Side-chain requirements for a minibinder against a bacterial kinase association domain

A site that mixes hydrophobic and charged side chains poses a chemical problem: a binder must cover the nonpolar surface without leaving buried charges unpaired. The target here, a calcium/calmodulin-dependent protein kinase II association-domain protein from Gammaproteobacteria, presented such a site across a helix and nearby loops and strands. All structures were predicted, and all binding outcomes were computed from their interfaces rather than measured.

Target sequence: MTPENVIEKWADYFNAGDLEGITSLYHRDSTLLPTFLPKLLSSKEQISGYFVAAIEGKASIEVNVGQSIKKVISEDAYLMTGSYVFCLPSKGEEKYESWYSFLIDLSVDSPIRHHHSSRVPFDFDLSH

Starting binder sequence: MSPEEIAAERQALFRALFQAAEAYMADPTPENMARVKRRMREAAAFFRENYSEEKYRLLLEAEDRLLYLLKNGAPAPKVMEVRQYMHVDLQ

The 91-residue binder met the target mainly through its fourth helix. Each step mutated the best design so far, called the reference, and was compared with it.

When R83V was made in the fourth helix, the binder was predicted to bind far worse. Its Arg83 had lain against target Ala53 and Glu56, forming a salt bridge with the glutamate and a hydrogen bond to its backbone. Valine has neither the reach nor the charge for this, which may explain why no reliable complex was modelled.

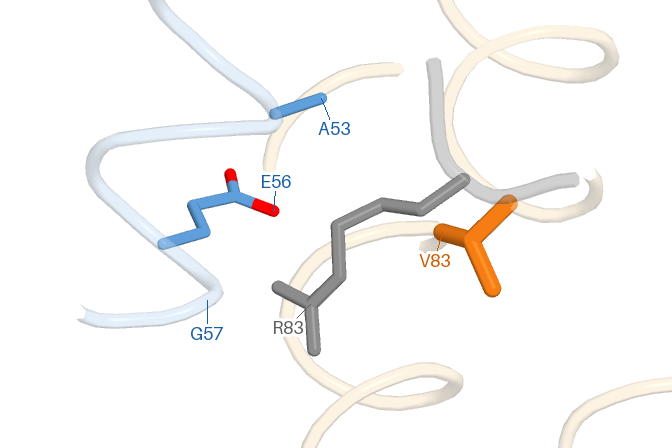
R83V laid onto the earlier pose beside target Ala53, Glu56 and Gly57, with the old side chain gray, the new one orange and target residues blue. The close-ups each come from a single predicted structure, whose polar contacts are dashed; the text counts only contacts that most of the models share.

Predicted affinity for the R15K and H87I variant fell sharply, again without a dependable pose. Binder Arg15, in the first helix, had paired with target Glu56, while His87 had hydrogen-bonded to it and covered Gly49, Val52 and Ala53. Isoleucine cannot make that bond, although the two mutations were not separated.

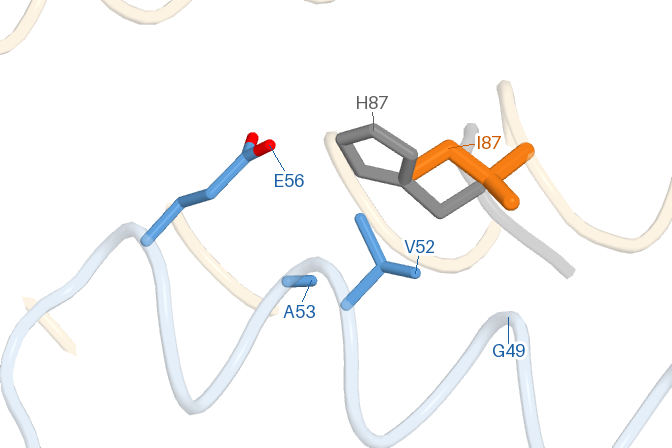
H87I with target Gly49, Val52, Ala53 and Glu56.

N32R and Q84M together gave a likely better binder, which became the reference. Binder position 32, in the second helix, had no lasting target contact before or after. Met84 kept the glutamine's contacts with target Leu37, Tyr50 and Ala53 and added Phe36 and Ala54. A flexible nonpolar chain plausibly suited this hydrophobic patch better than an amide, though Q84M was not tested alone.

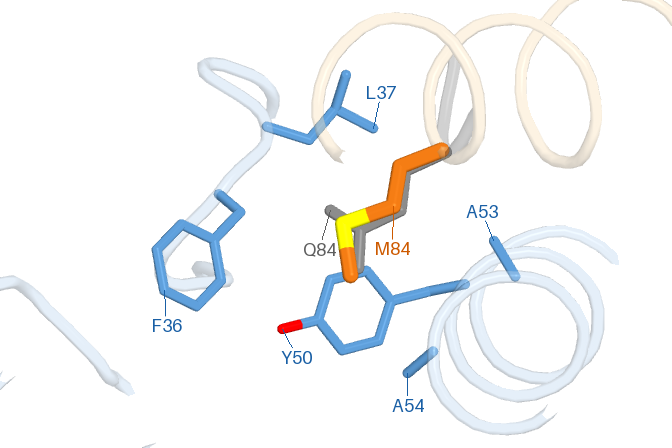
Q84M with target Phe36, Leu37, Tyr50, Ala53 and Ala54.

With E81D, the binder was expected to bind much more weakly. Its Glu81 had rested on target Pro38, whereas the shorter aspartate only grazed Phe36. Nearby, binder Ala76 and Pro77 lost target Leu88, and Pro77 also lost Phe36. Since the charge was unchanged, side-chain length appeared to matter for seating this end of the helix.

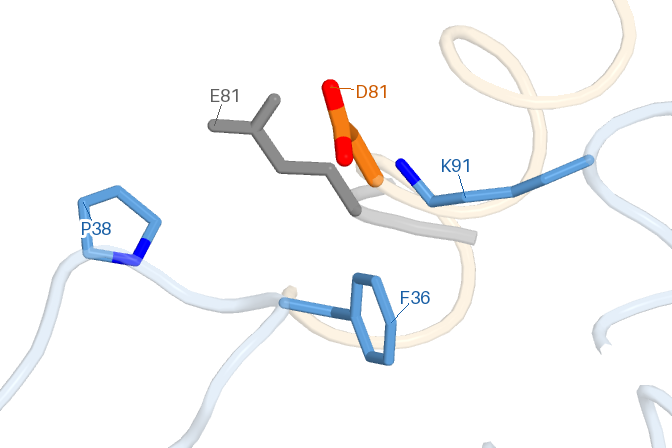
E81D with target Phe36, Pro38 and Lys91.

Predicted affinity for the E81K and M84R variant dropped steeply, and no trustworthy pose emerged. The binder's charge was reversed beside target Pro38, and a charged group replaced methionine in the patch around Phe36 and Tyr50. Burying arginine there would probably be costly, but either mutation could have been responsible.

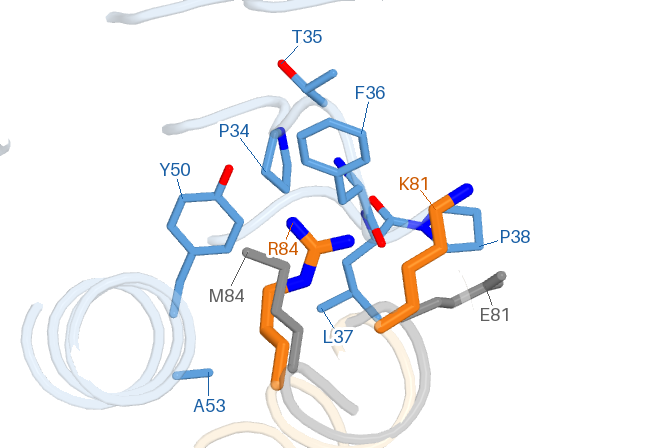
M84R and E81K laid onto the earlier pose near target Phe36, Leu37, Pro38, Tyr50 and Ala53.

H87N and D89Y made a likely poorer binder than the reference. Its Asn87 still touched target Gly49 and Ala53 but no longer reached Val52. Tyr89 lay against target Leu37 and Lys39, giving up the salt bridge that Asp89 had made with the lysine. The added nonpolar contact apparently did not repay these losses.

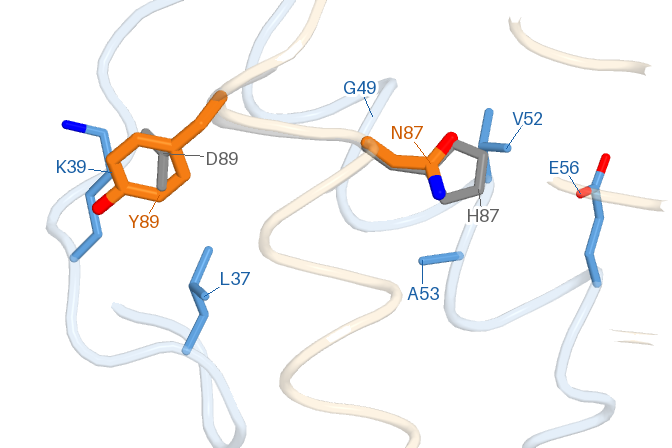
H87N and D89Y with target Leu37, Lys39, Gly49, Val52, Ala53 and Glu56.

When M84L was introduced, binding was predicted to weaken. Leucine retained target Phe36, Tyr50 and Ala53 but lost Leu37 and Ala54, and binder residues 76, 77 and 81 also shed contacts. As leucine is no less hydrophobic than methionine, its shape was the more probable cause.

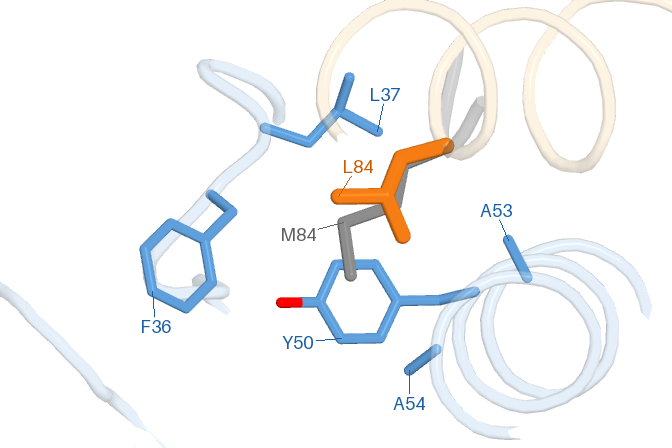
M84L with target Phe36, Leu37, Tyr50, Ala53 and Ala54.

Predicted affinity for the R15K and A26E variant rose, and it became the reference. Binder Lys15 stayed against target Glu56 without the arginine's salt bridge, and His87 now packed against that glutamate too. Position 26, also in the first helix, made no steady contact. These contacts did not clearly explain the gain, but they suggested that H87I had caused the earlier loss in which R15K took part.

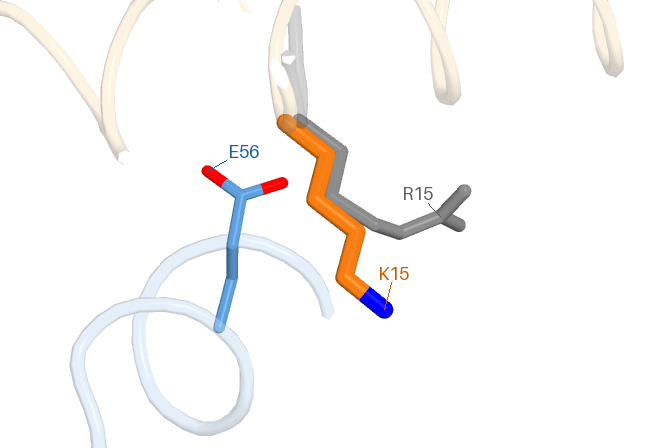
R15K with target Glu56.

M25Q and M84Y yielded a likely much poorer binder. Glutamine at 25, in the first helix, lost a marginal contact with target Lys91. Tyr84 touched the same residues as methionine, but binder Met80, Glu81 and Arg83 lost target Ala54, Pro38 and Gly57, respectively. The bulky ring may have displaced its neighbours, although M25Q could have contributed.

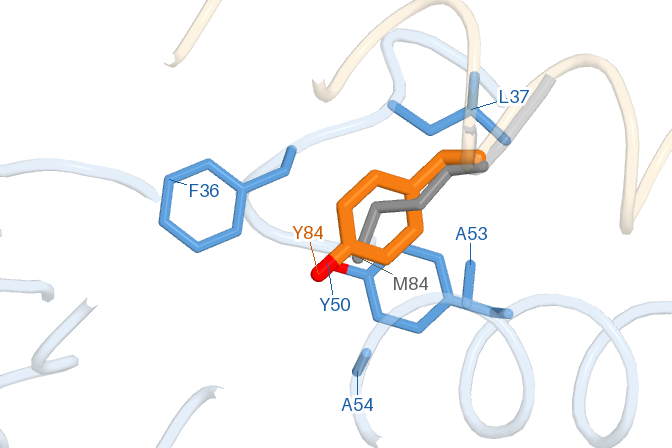
M84Y with target Phe36, Leu37, Tyr50, Ala53 and Ala54.

Once H87Y was made, the binder was expected to bind less well. Tyrosine preserved the hydrogen bond to target Glu56 but lost Gly49, and binder Arg83 lost its salt bridge to Glu56. The larger ring seemed to secure its own bond at its neighbour's expense.

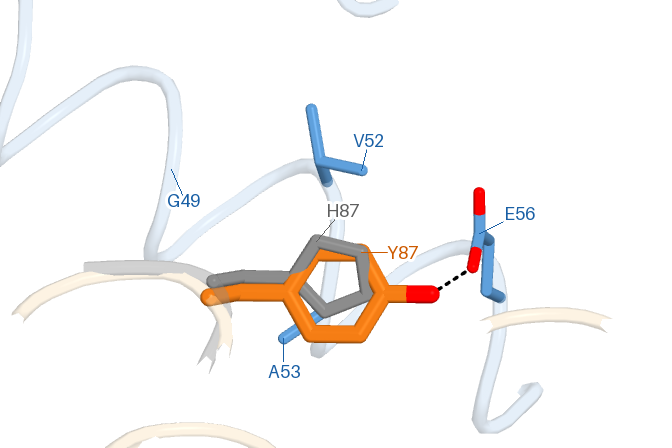
H87Y with target Gly49, Val52, Ala53 and Glu56.

Predicted affinity for the K15M and M84F variant went down. Binder Met15 still touched target Glu56 but offered it no positive charge. Phe84 kept the methionine's partners, while binder Pro77 lost target Leu88 and Glu81 lost Pro38. This resembled the disturbance seen with tyrosine, though the lost charge was another possible cause.

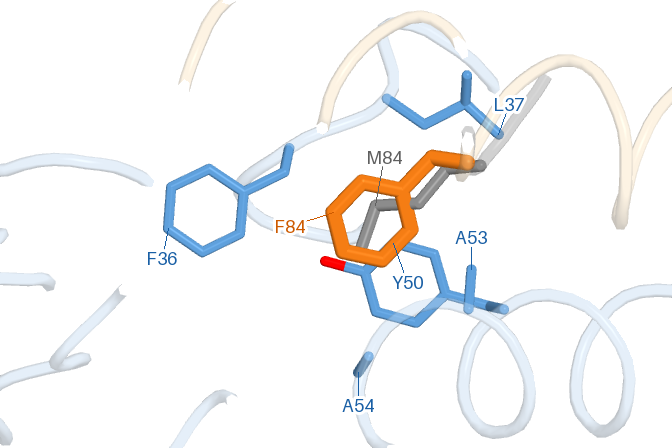
M84F with target Phe36, Leu37, Tyr50, Ala53 and Ala54.

F18E in the first helix produced a likely far weaker binder, with no reliable pose. Its Phe18 had only brushed target Glu56, so lost contact explained little. The new carboxylate may have repelled Glu56, or removing the ring may have loosened the binder's own core.

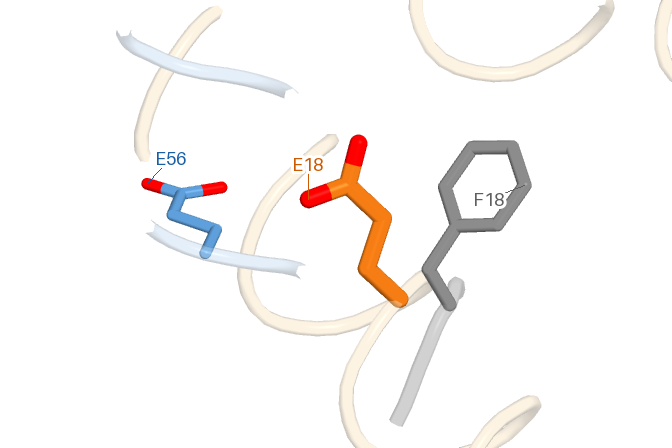
F18E with target Glu56.

With H87S and Q91S, binding was predicted to be far worse. Binder Ser87 hydrogen-bonded to the backbone of target Gly49 but gave up the histidine's packing and its bond to Glu56. At the binder's terminus, Ser91 lost the glutamine's packing and hydrogen bond to target Glu45. Both serines seemed too short to replace what was removed.

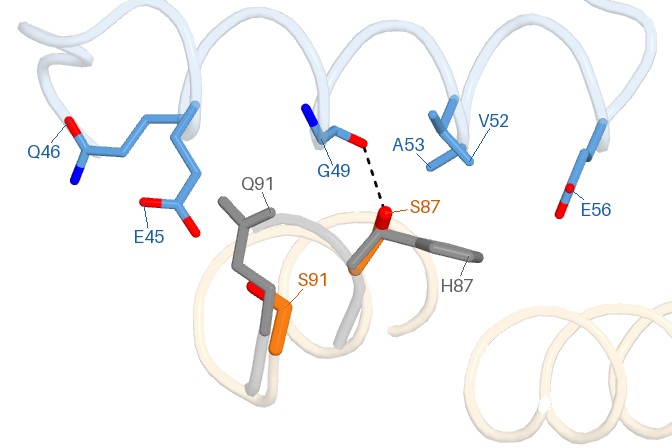
H87S and Q91S with target Glu45, Gln46, Gly49, Val52, Ala53 and Glu56.

Predicted affinity for the P77R variant went up, making it the reference. Early in the fourth helix, arginine kept the proline's contacts with target Phe36 and Tyr96, while binder Met80 took over Leu88. The backbones of binder residues 76 and 77 now hydrogen-bonded to target Glu94. Proline lacks an amide hydrogen, so freeing that donor may have outweighed the new proximity to the like-charged target Arg119.

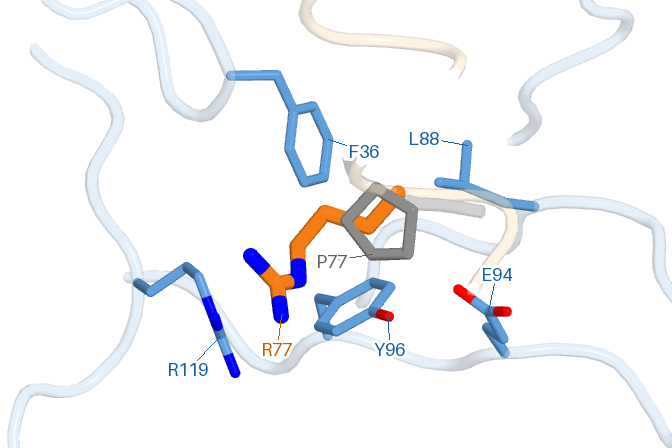
P77R with target Phe36, Leu88, Glu94, Tyr96 and Arg119.

M84I left the binder likely on par with the reference, which was retained. Isoleucine held target Phe36, Tyr50 and Ala53 and exchanged Ala54 for Leu37, which methionine had ceased to touch after P77R. The trade appeared even. Why leucine had fared worse was unclear, though it had been tested in an earlier background.

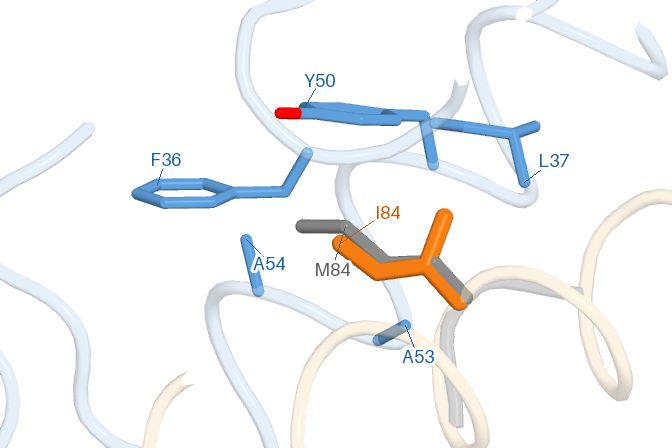
M84I with target Phe36, Leu37, Tyr50, Ala53 and Ala54.

When M84Y was made alone, the binder was predicted to bind far worse. Tyrosine kept all the methionine's partners and added target Leu37, yet binder Met80 lost Ala54 and the backbone bonds to target Glu94 disappeared. The ring probably pushed the helix out of position, so touching more residues brought no benefit.

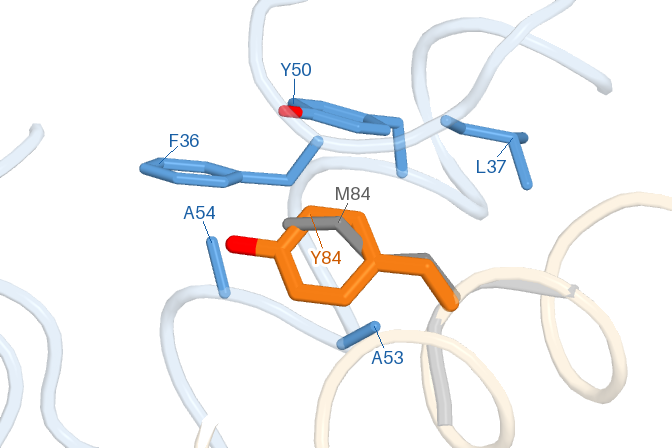
M84Y with target Phe36, Leu37, Tyr50, Ala53 and Ala54.

Predicted affinity for the M84V variant stayed about the same, and the reference was kept. Valine contacted target Leu37, Tyr50 and Ala53 but not Phe36 or Ala54. Binder Met80 moved into contact with Phe36, perhaps compensating for the smaller side chain.

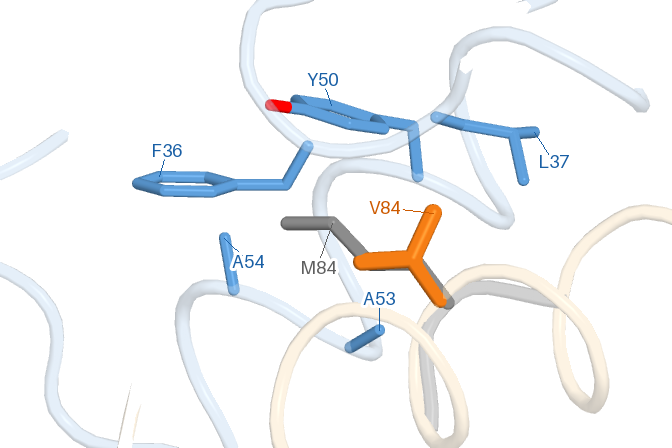
M84V with target Phe36, Leu37, Tyr50, Ala53 and Ala54.

The best design overall carried R15K, A26E, N32R, P77R and Q84M. It was predicted to bind far better than the starting design, with a confidently modelled interface.

Final binder sequence: MSPEEIAAERQALFKALFQAAEAYMEDPTPERMARVKRRMREAAAFFRENYSEEKYRLLLEAEDRLLYLLKNGAPARKVMEVRMYMHVDLQ

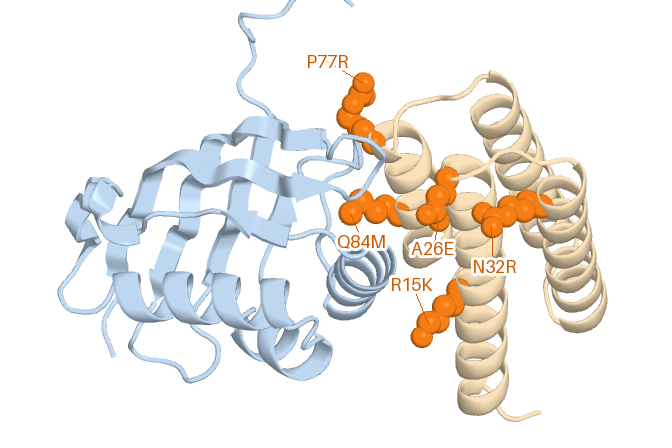
The final complex, with the target pale blue, the binder pale orange and the side chains that differ from the start as orange spheres.

The predictions favored a closely seated fourth helix. Binder position 84, facing the patch around target Tyr50, was best served by methionine, isoleucine or valine; leucine fared worse, as did every variant with an aromatic ring or a charge there. Binder Met80 and Val88, never varied, supplied nonpolar contact on either side. Target Glu56 was best met by binder Arg83 and the compact hydrogen-bonding ring of His87, with lysine acceptable at 15 and phenylalanine preferable to an acid at 18. At one end of the helix, the models preferred arginine to proline at 77, probably for its backbone bond to target Glu94, and glutamate to aspartate at 81. At the other, they supported keeping binder Asp89 against target Lys39 and Gln91 against Glu45, although both were changed only alongside His87. Overall, they disfavored shortening these polar side chains or adding bulk that cost neighbouring residues their contacts.